# Reading the interface of a minibinder against uL18m

The surface this binder covered on uL18m, a protein of the large mitochondrial ribosomal subunit, combined a helix bearing both charged and small side chains, a valine-rich strand with its neighbouring loops, and a tryptophan on another helix. The 69-residue minibinder faced it with an N-terminal loop and two helices.

Target sequence: LPSLRLRVIRTNLHTEVLVEHRNGQVVVSASTQEWAIKQHLYSTKNVVACRSLGQVLAGRCLEAGISFVVLQMTPWEVTSQSMKELQDALTEGGVVLKEPRRIYE

Starting binder: NYPKPKTKEGLIANIIRVIRRKQRMYARLAAARAADGSKKNRKMYKDEMKDVAKQIRNLKNYLAYVLAQ

In silico complex, binder last:
Amino acid sequence: LPSLRLRVIRTNLHTEVLVEHRNGQVVVSASTQEWAIKQHLYSTKNVVACRSLGQVLAGRCLEAGISFVVLQMTPWEVTSQSMKELQDALTEGGVVLKEPRRIYE
Amino acid sequence: NYPKPKTKEGLIANIIRVIRRKQRMYARLAAARAADGSKKNRKMYKDEMKDVAKQIRNLKNYLAYVLAQ
């Protein structure tokens, strides 16, 4: 079965999370621009919005048969509060996350 | 329902099932939009339909890739 990667794309006021195949093709995604997501947000502030993105993405992953994804974020991105909430929401929703192995030790 | 596919055929079946469900969601949104007299509500349904259409396109592209393997 194909290995899928989690990517996060930040723009000025919006965040998009993607689960993509190793060939770069997007399989599922969630964005703060989506009506189904933003209608449940009082604010588009990063922490609350990122948790909502994680919750929605987890549901979309599992319905498509995706239970395991590899993180494709830098260590600095991974440690931010917003990204921690996103990751926590994904794992609470049942998606297993794994960091990529370091290339050099 | 969120089964883990163990085979290519299982993955294909799951992708098709999700595409069909999202197509039904799109149709329900279109019907709701057509029945709603509020300009604000019609815009909201249109935006949600656009989001669902993007999700369908992504899944169809992925399905085509999986089928070509």

However plausible, all structures and binding effects here were computed, not measured. Each step mutated the best binder so far, called the parent. Residues belong to the binder unless marked as the target's.

## 1. Gln55Met

Gln55, in helix 2, only grazed target Glu34 and Arg60. According to the model, Gln55Met likely diminished binding. No reliable pose emerged, so contacts could not explain why.

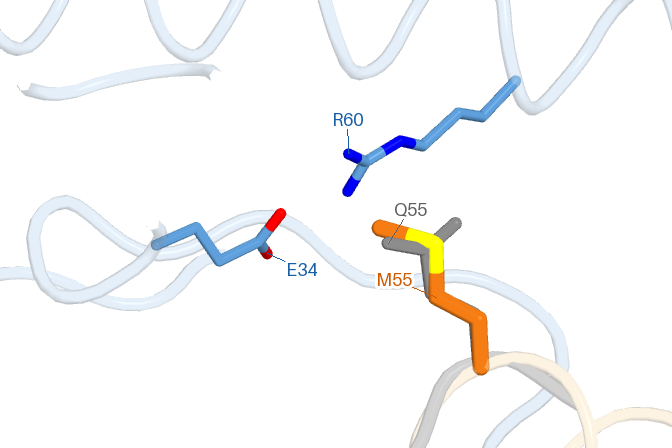
Gln55Met is overlaid on the parent's pose, with the old side chain gray, the new one orange, and target Glu34 and Arg60 blue. Dashes in these pictures mark polar contacts in a single prediction; only those that persist from model to model count as bonds in the text.

## 2. Asn14Asp

Asn14, in helix 1, had no stable target contact. The Asn14Asp variant was predicted to perform worse than the parent. Its placement was uncertain, but a new negative charge may have been unwelcome beside the target's backbone carbonyls.

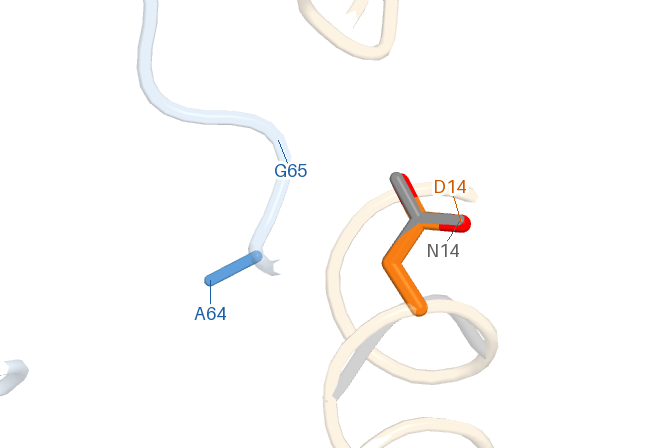
Asn14Asp is overlaid on the parent's pose near target Ala64 and Gly65.

## 3. Tyr62Val

Tyr62, in helix 2, rested on target Val27. With Tyr62Val, predicted affinity was lowered. The model found no convincing arrangement, perhaps because this parent depended on the ring's broad packing surface.

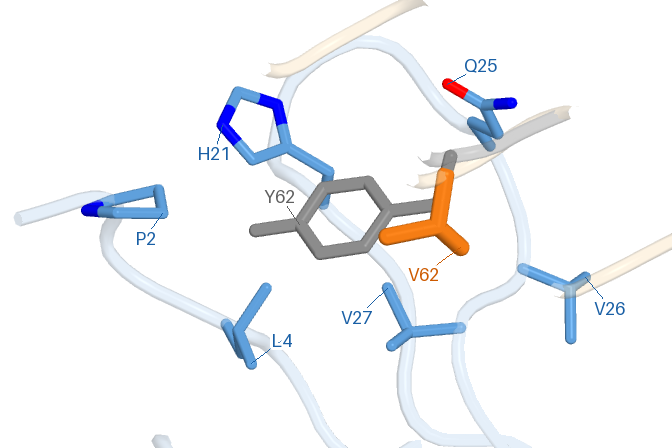
Tyr62Val is superimposed on the parent's pose beside target Pro2, His21 and Val27.

## 4. Leu59Glu

Leu59, in helix 2, brushed target Val27. With Leu59Glu, recognition of the target was expected to deteriorate. No dependable pose resulted, though a carboxylate beside valines would probably shed water without gaining a polar partner.

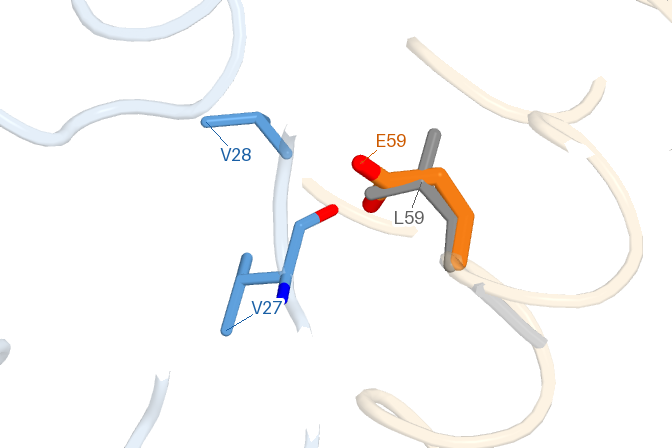
Leu59Glu is overlaid on the parent's pose near target Val27 and Val28.

## 5. Tyr62Ser

Tyr62Ser replaced the ring lying against target Val27 with a small polar group. The model suggested that this likely weakened binding. The binding mode was unresolved, and lost hydrophobic packing was a plausible cause.

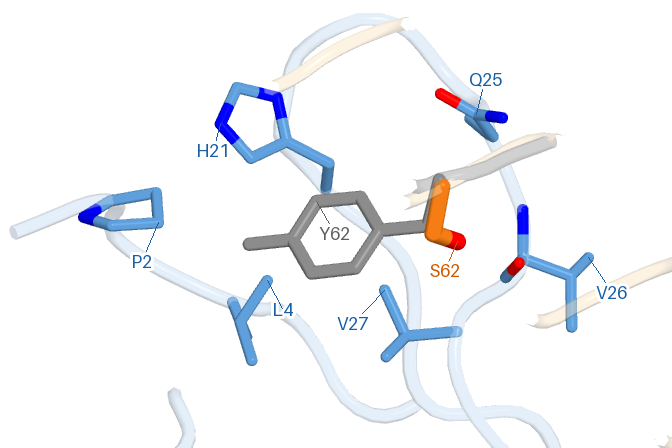
Tyr62Ser is placed on the parent's pose beside target Leu4, His21 and Val27.

## 6. Pro5Val and Arg21Lys

Pro5, in the N-terminal loop, lay against target Gly65, while Arg21 in helix 1 formed a salt bridge with target Glu63. The double mutant was predicted to perform on par with the parent and was not kept. Val5 had no lasting contact, but Lys21 preserved the bridge, suggesting that either positive side chain could serve.

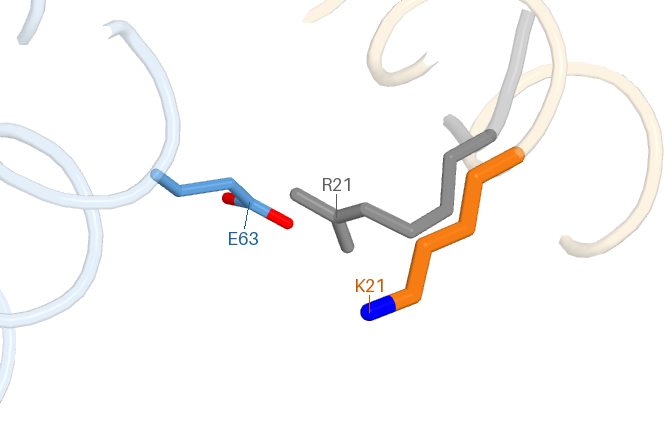
Arg21Lys is shown with target Glu63.

## 7. Tyr62Ile

Tyr62Ile put a branched hydrophobe in place of the ring on target Val27. Relative to the parent, computed affinity fell. There was no trustworthy pose, but hydrophobicity alone seemed insufficient in this background.

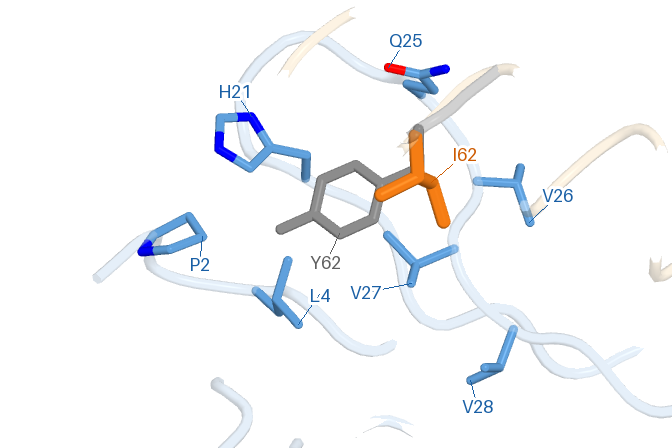
Tyr62Ile is overlaid on the parent's pose near target His21, Val27 and Val28.

## 8. Tyr2Lys and Lys4Ser

In the N-terminal loop, Tyr2 touched target Leu62 and Glu63, and Lys4 touched target Ser67. With both mutated, recognition was expected to continue about unaltered, and the parent stayed. Lys2 made no stable contact, while Ser4 hydrogen-bonded to target Ser67 and Asn14 to the backbone of target Glu63. Gains and losses may have cancelled.

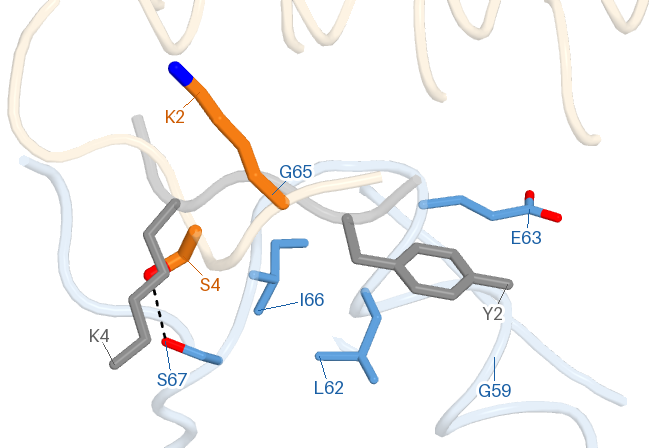
Tyr2Lys and Lys4Ser are shown with target Leu62, Glu63 and Ser67.

## 9. Tyr62Arg

Tyr62Arg exchanged the aromatic contact with target Val27 for a long, charged side chain. By the model's account, it likely diminished binding. The variant could not be placed reliably, and charge probably suited this largely nonpolar patch poorly.

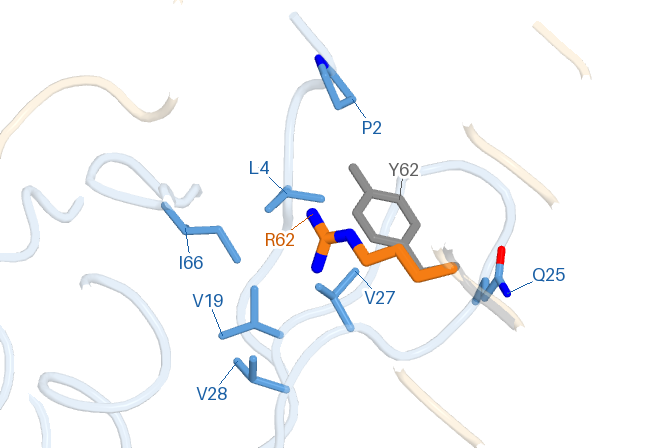
Tyr62Arg is superimposed on the parent's pose near target Leu4, Val27 and Ile66.

## 10. Lys22Tyr

Lys22, in helix 1, formed a second salt bridge with target Glu63. The Lys22Tyr variant performed worse than the parent in the prediction. No clear pose emerged, but neutral tyrosine cannot form that bridge, which may explain the loss.

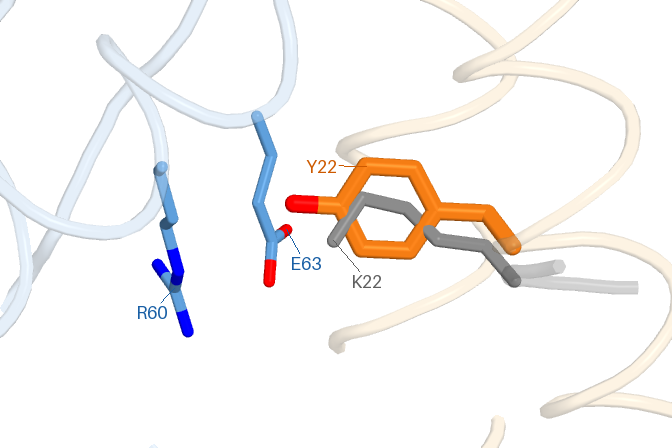
Lys22Tyr is shown with target Arg60 and Glu63.

## 11. Lys4Gln

Lys4 leaned on target Ser67. With Lys4Gln, predicted affinity was raised, and this variant became the parent. Gln4 hydrogen-bonded to the backbone of target Leu62 and packed against target Leu62, Gly65 and Ser67. Leu11 also gained contacts with target Leu1 and Gly65. The neutral amide apparently helped seat the loop against exposed backbone.

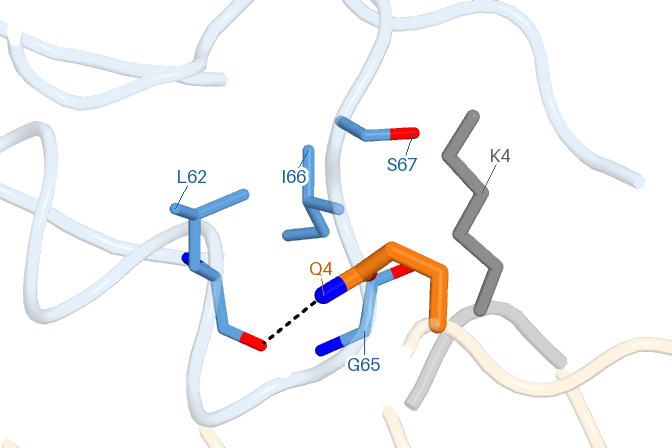
Lys4Gln is shown with target Leu62, Gly65 and Ser67.

## 12. Gln4Asn and Asp36Ser

Gln4 held its backbone hydrogen bond to target Leu62, whereas Asp36, in the loop between the helices, had no regular target partner. With both mutations, recognition was predicted to deteriorate. Asn4 bonded to target Ser67 instead and lost the wider packing, while Ser36 stayed out of contact. The shorter amide may have lacked reach, though the mutations were not separated.

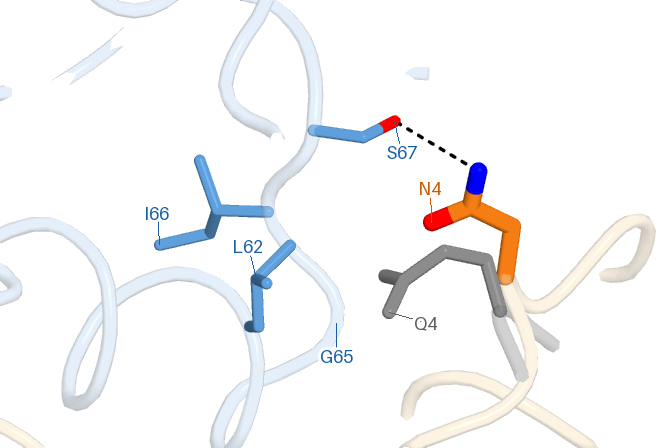
Gln4Asn is shown beside target Leu62, Gly65 and Ser67.

## 13. Gln4Lys and Gln55Arg

Gln4 engaged target Leu62, Gly65 and Ser67, and Gln55 skimmed target Glu34 and Arg60. The model indicated that this pair of mutations likely diminished binding greatly. No credible pose remained. Restoring lysine undid step 11, and Arg55 may have added repulsion from target Arg60.

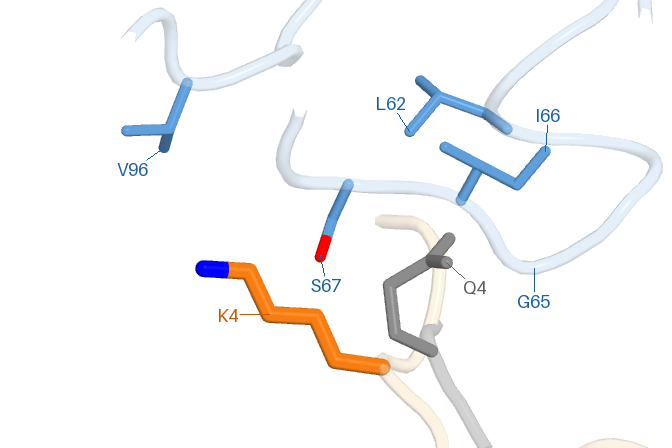
Gln4Lys is shown with target Leu62, Ser67 and Val96.

## 14. Ile15Leu and Glu48Met

Ile15, in helix 1, scarcely reached target Ala64, and Glu48, in helix 2, lay against target Trp35. The double mutant was predicted to perform far better than the parent and replaced it.

Leu15 now packed against target Ala64, and Met48 kept the contact with target Trp35. Asn14 gained a hydrogen bond to the backbone of target Glu63, while Leu11 lost target Gly65. Leucine's different branching may have fitted the small alanine better, and methionine probably suited an indole ring better than a carboxylate did. Neither mutation was tried alone, so the credit belongs to the pair.

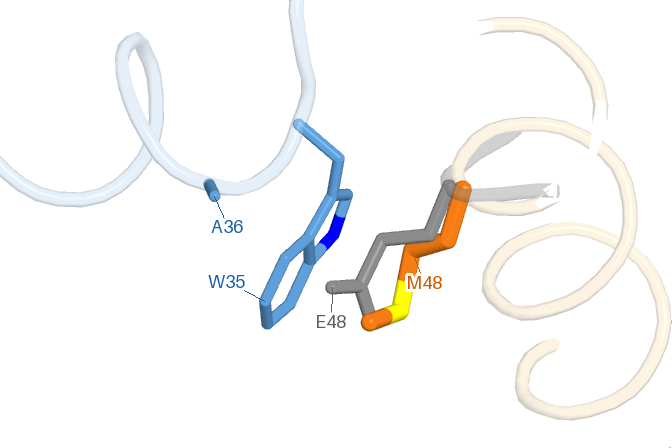
Glu48Met is shown with target Trp35 and Ala36.

## 15. Lys22Ile

Lys22 still paired with target Glu63. With Lys22Ile, modelled affinity was sharply lowered. Ile22 made no stable contact, and target His21 lost its packing with Tyr62 while gaining a hydrogen bond from Tyr65. Together with step 10, this suggested that the salt bridge mattered even with Arg21 next door.

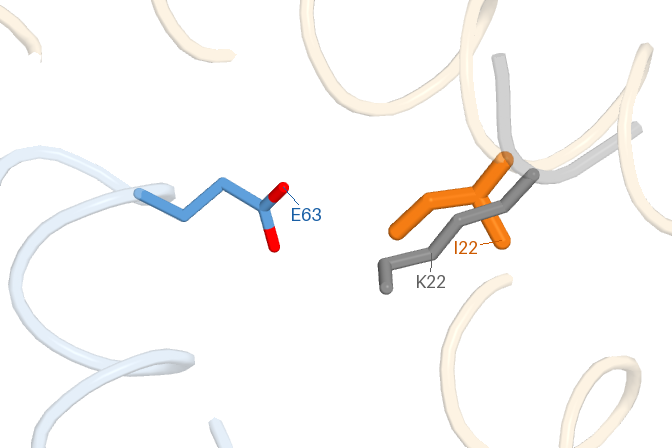
Lys22Ile is shown with target Glu63.

## 16. Gln55Met and Tyr62Phe

Gln55 remained at the fringe of target Glu34 and Arg60, while Tyr62 now touched target Pro2, His21, Val27 and Ile66. With both mutated, recognition was expected to stay much the same, so the parent was retained.

Met55 was equally peripheral, Phe62 kept only target Pro2 and Val27, and Tyr65 hydrogen-bonded to target His21. Since Gln55Met had been unfavourable in step 1, either this parent was more forgiving or Phe62 compensated.

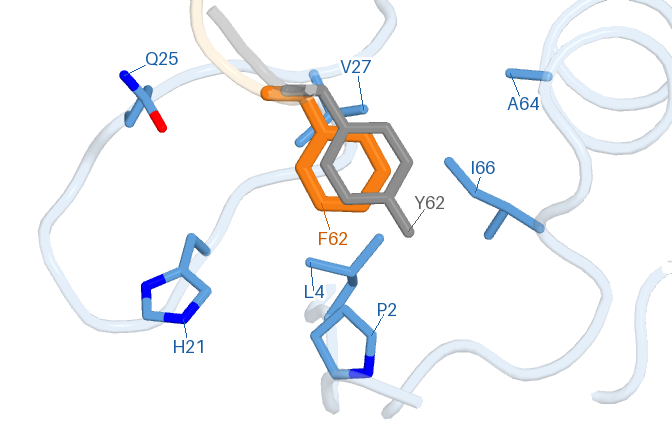
Tyr62Phe is shown with target Pro2, His21, Val27 and Ile66.

## 17. Gln4Ser and Tyr62Phe

In this parent Gln4 rested on target Gly65 and Ser67, and Tyr62 covered the patch around target Val27. According to the model, these mutations together likely reduced binding.

Ser4 hydrogen-bonded to target Ser67, and Phe62 again touched target Pro2 and Val27. Hydrogen bonds also appeared from the Asn61 backbone to target Gln25 and from Tyr65 to target His21. Comparison with step 16 pointed toward the loss of glutamine as the cost, without isolating it.

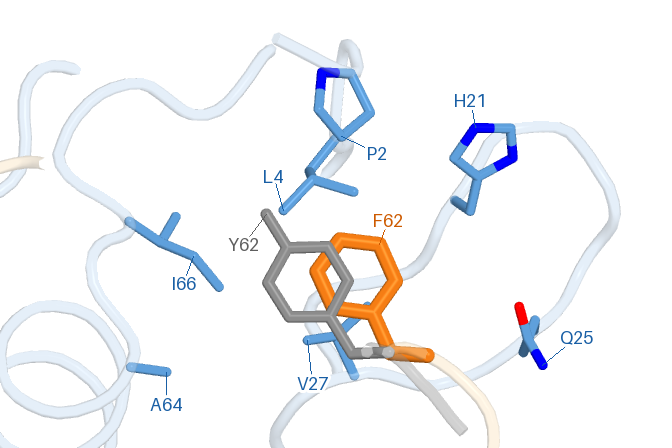
Tyr62Phe is shown beside target Pro2, His21, Gln25 and Val27.

## 18. Tyr62Val

Tyr62Val was tried again, now removing a ring that touched target Pro2, His21, Val27 and Ile66. The variant was predicted to perform about as well as the parent and was not carried forward.

Val62 kept only target Val27. Elsewhere, Gln55 met target Arg60, Leu59 met target Ala64, and Asn58 hydrogen-bonded to target Ser29, while Tyr2, Gln4 and Pro5 each lost some packing. Unlike in step 3, the rest of the interface seemed able to make up for the missing ring.

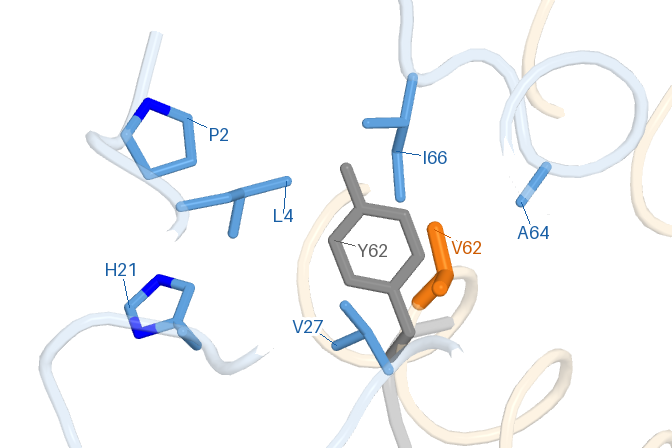
Tyr62Val is shown with target Pro2, His21, Val27 and Ile66.

## 19. Tyr65Ile

Tyr65, near the end of helix 2, lay against target Pro2 and His21. With Tyr65Ile, predicted affinity rose, and the mutation was kept.

Ile65 retained both partners. Gln55 gained packing with target Arg60 and Leu59 with target Ala64, and Asn58 hydrogen-bonded to target Ser29. Gln4 lost target Ser67, and Tyr62 lost target His21. The smaller side chain may have let helix 2 settle closer, although the same new contacts brought no net benefit in step 18.

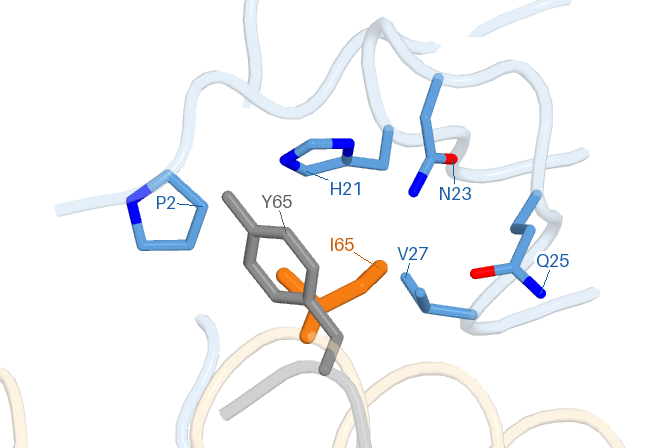
Tyr65Ile is shown with target Pro2, His21 and Gln25.

## The best design and what the target wants

The best design carried Lys4Gln, Ile15Leu, Glu48Met and Tyr65Ile. It had a confidently modelled interface and was predicted to bind far better than the start.

Final binder: NYPQPKTKEGLIANLIRVIRRKQRMYARLAAARAADGSKKNRKMYKDMMKDVAKQIRNLKNYLAIVLAQ

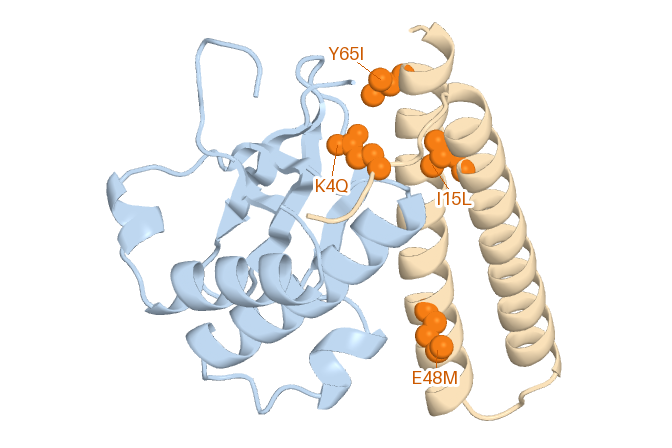
The whole final complex shows the target in pale blue, the binder in pale orange, and side chains differing from the start as orange spheres.

On helix 1, the predictions favoured positive charge facing target Glu63. Both neutral replacements of Lys22 fared worse, whereas position 21 accepted arginine or lysine. Val18 and Asn14 also engaged that glutamate, and aspartate at 14 was disfavoured. The largest predicted gain came jointly from two nonpolar side chains, Leu15 on target Ala64 and Met48 beside Met44 on target Trp35.

Along helix 2, the favoured design paired Lys54 with target Glu16, used Asn58 and Asn61 for hydrogen bonds, and packed with Leu59, Tyr62 and Ile65. Tyrosine was the safest choice at 62, with phenylalanine and valine seen to be tolerated only in a later parent. The predictions argued against glutamate at 59, serine or arginine at 62, and possibly arginine at 55.

In the N-terminal loop, the predictions allowed changes at positions 2 and 5 but favoured glutamine at 4 over lysine or shorter polar residues, even though Gln4 kept no steady contact in the final model.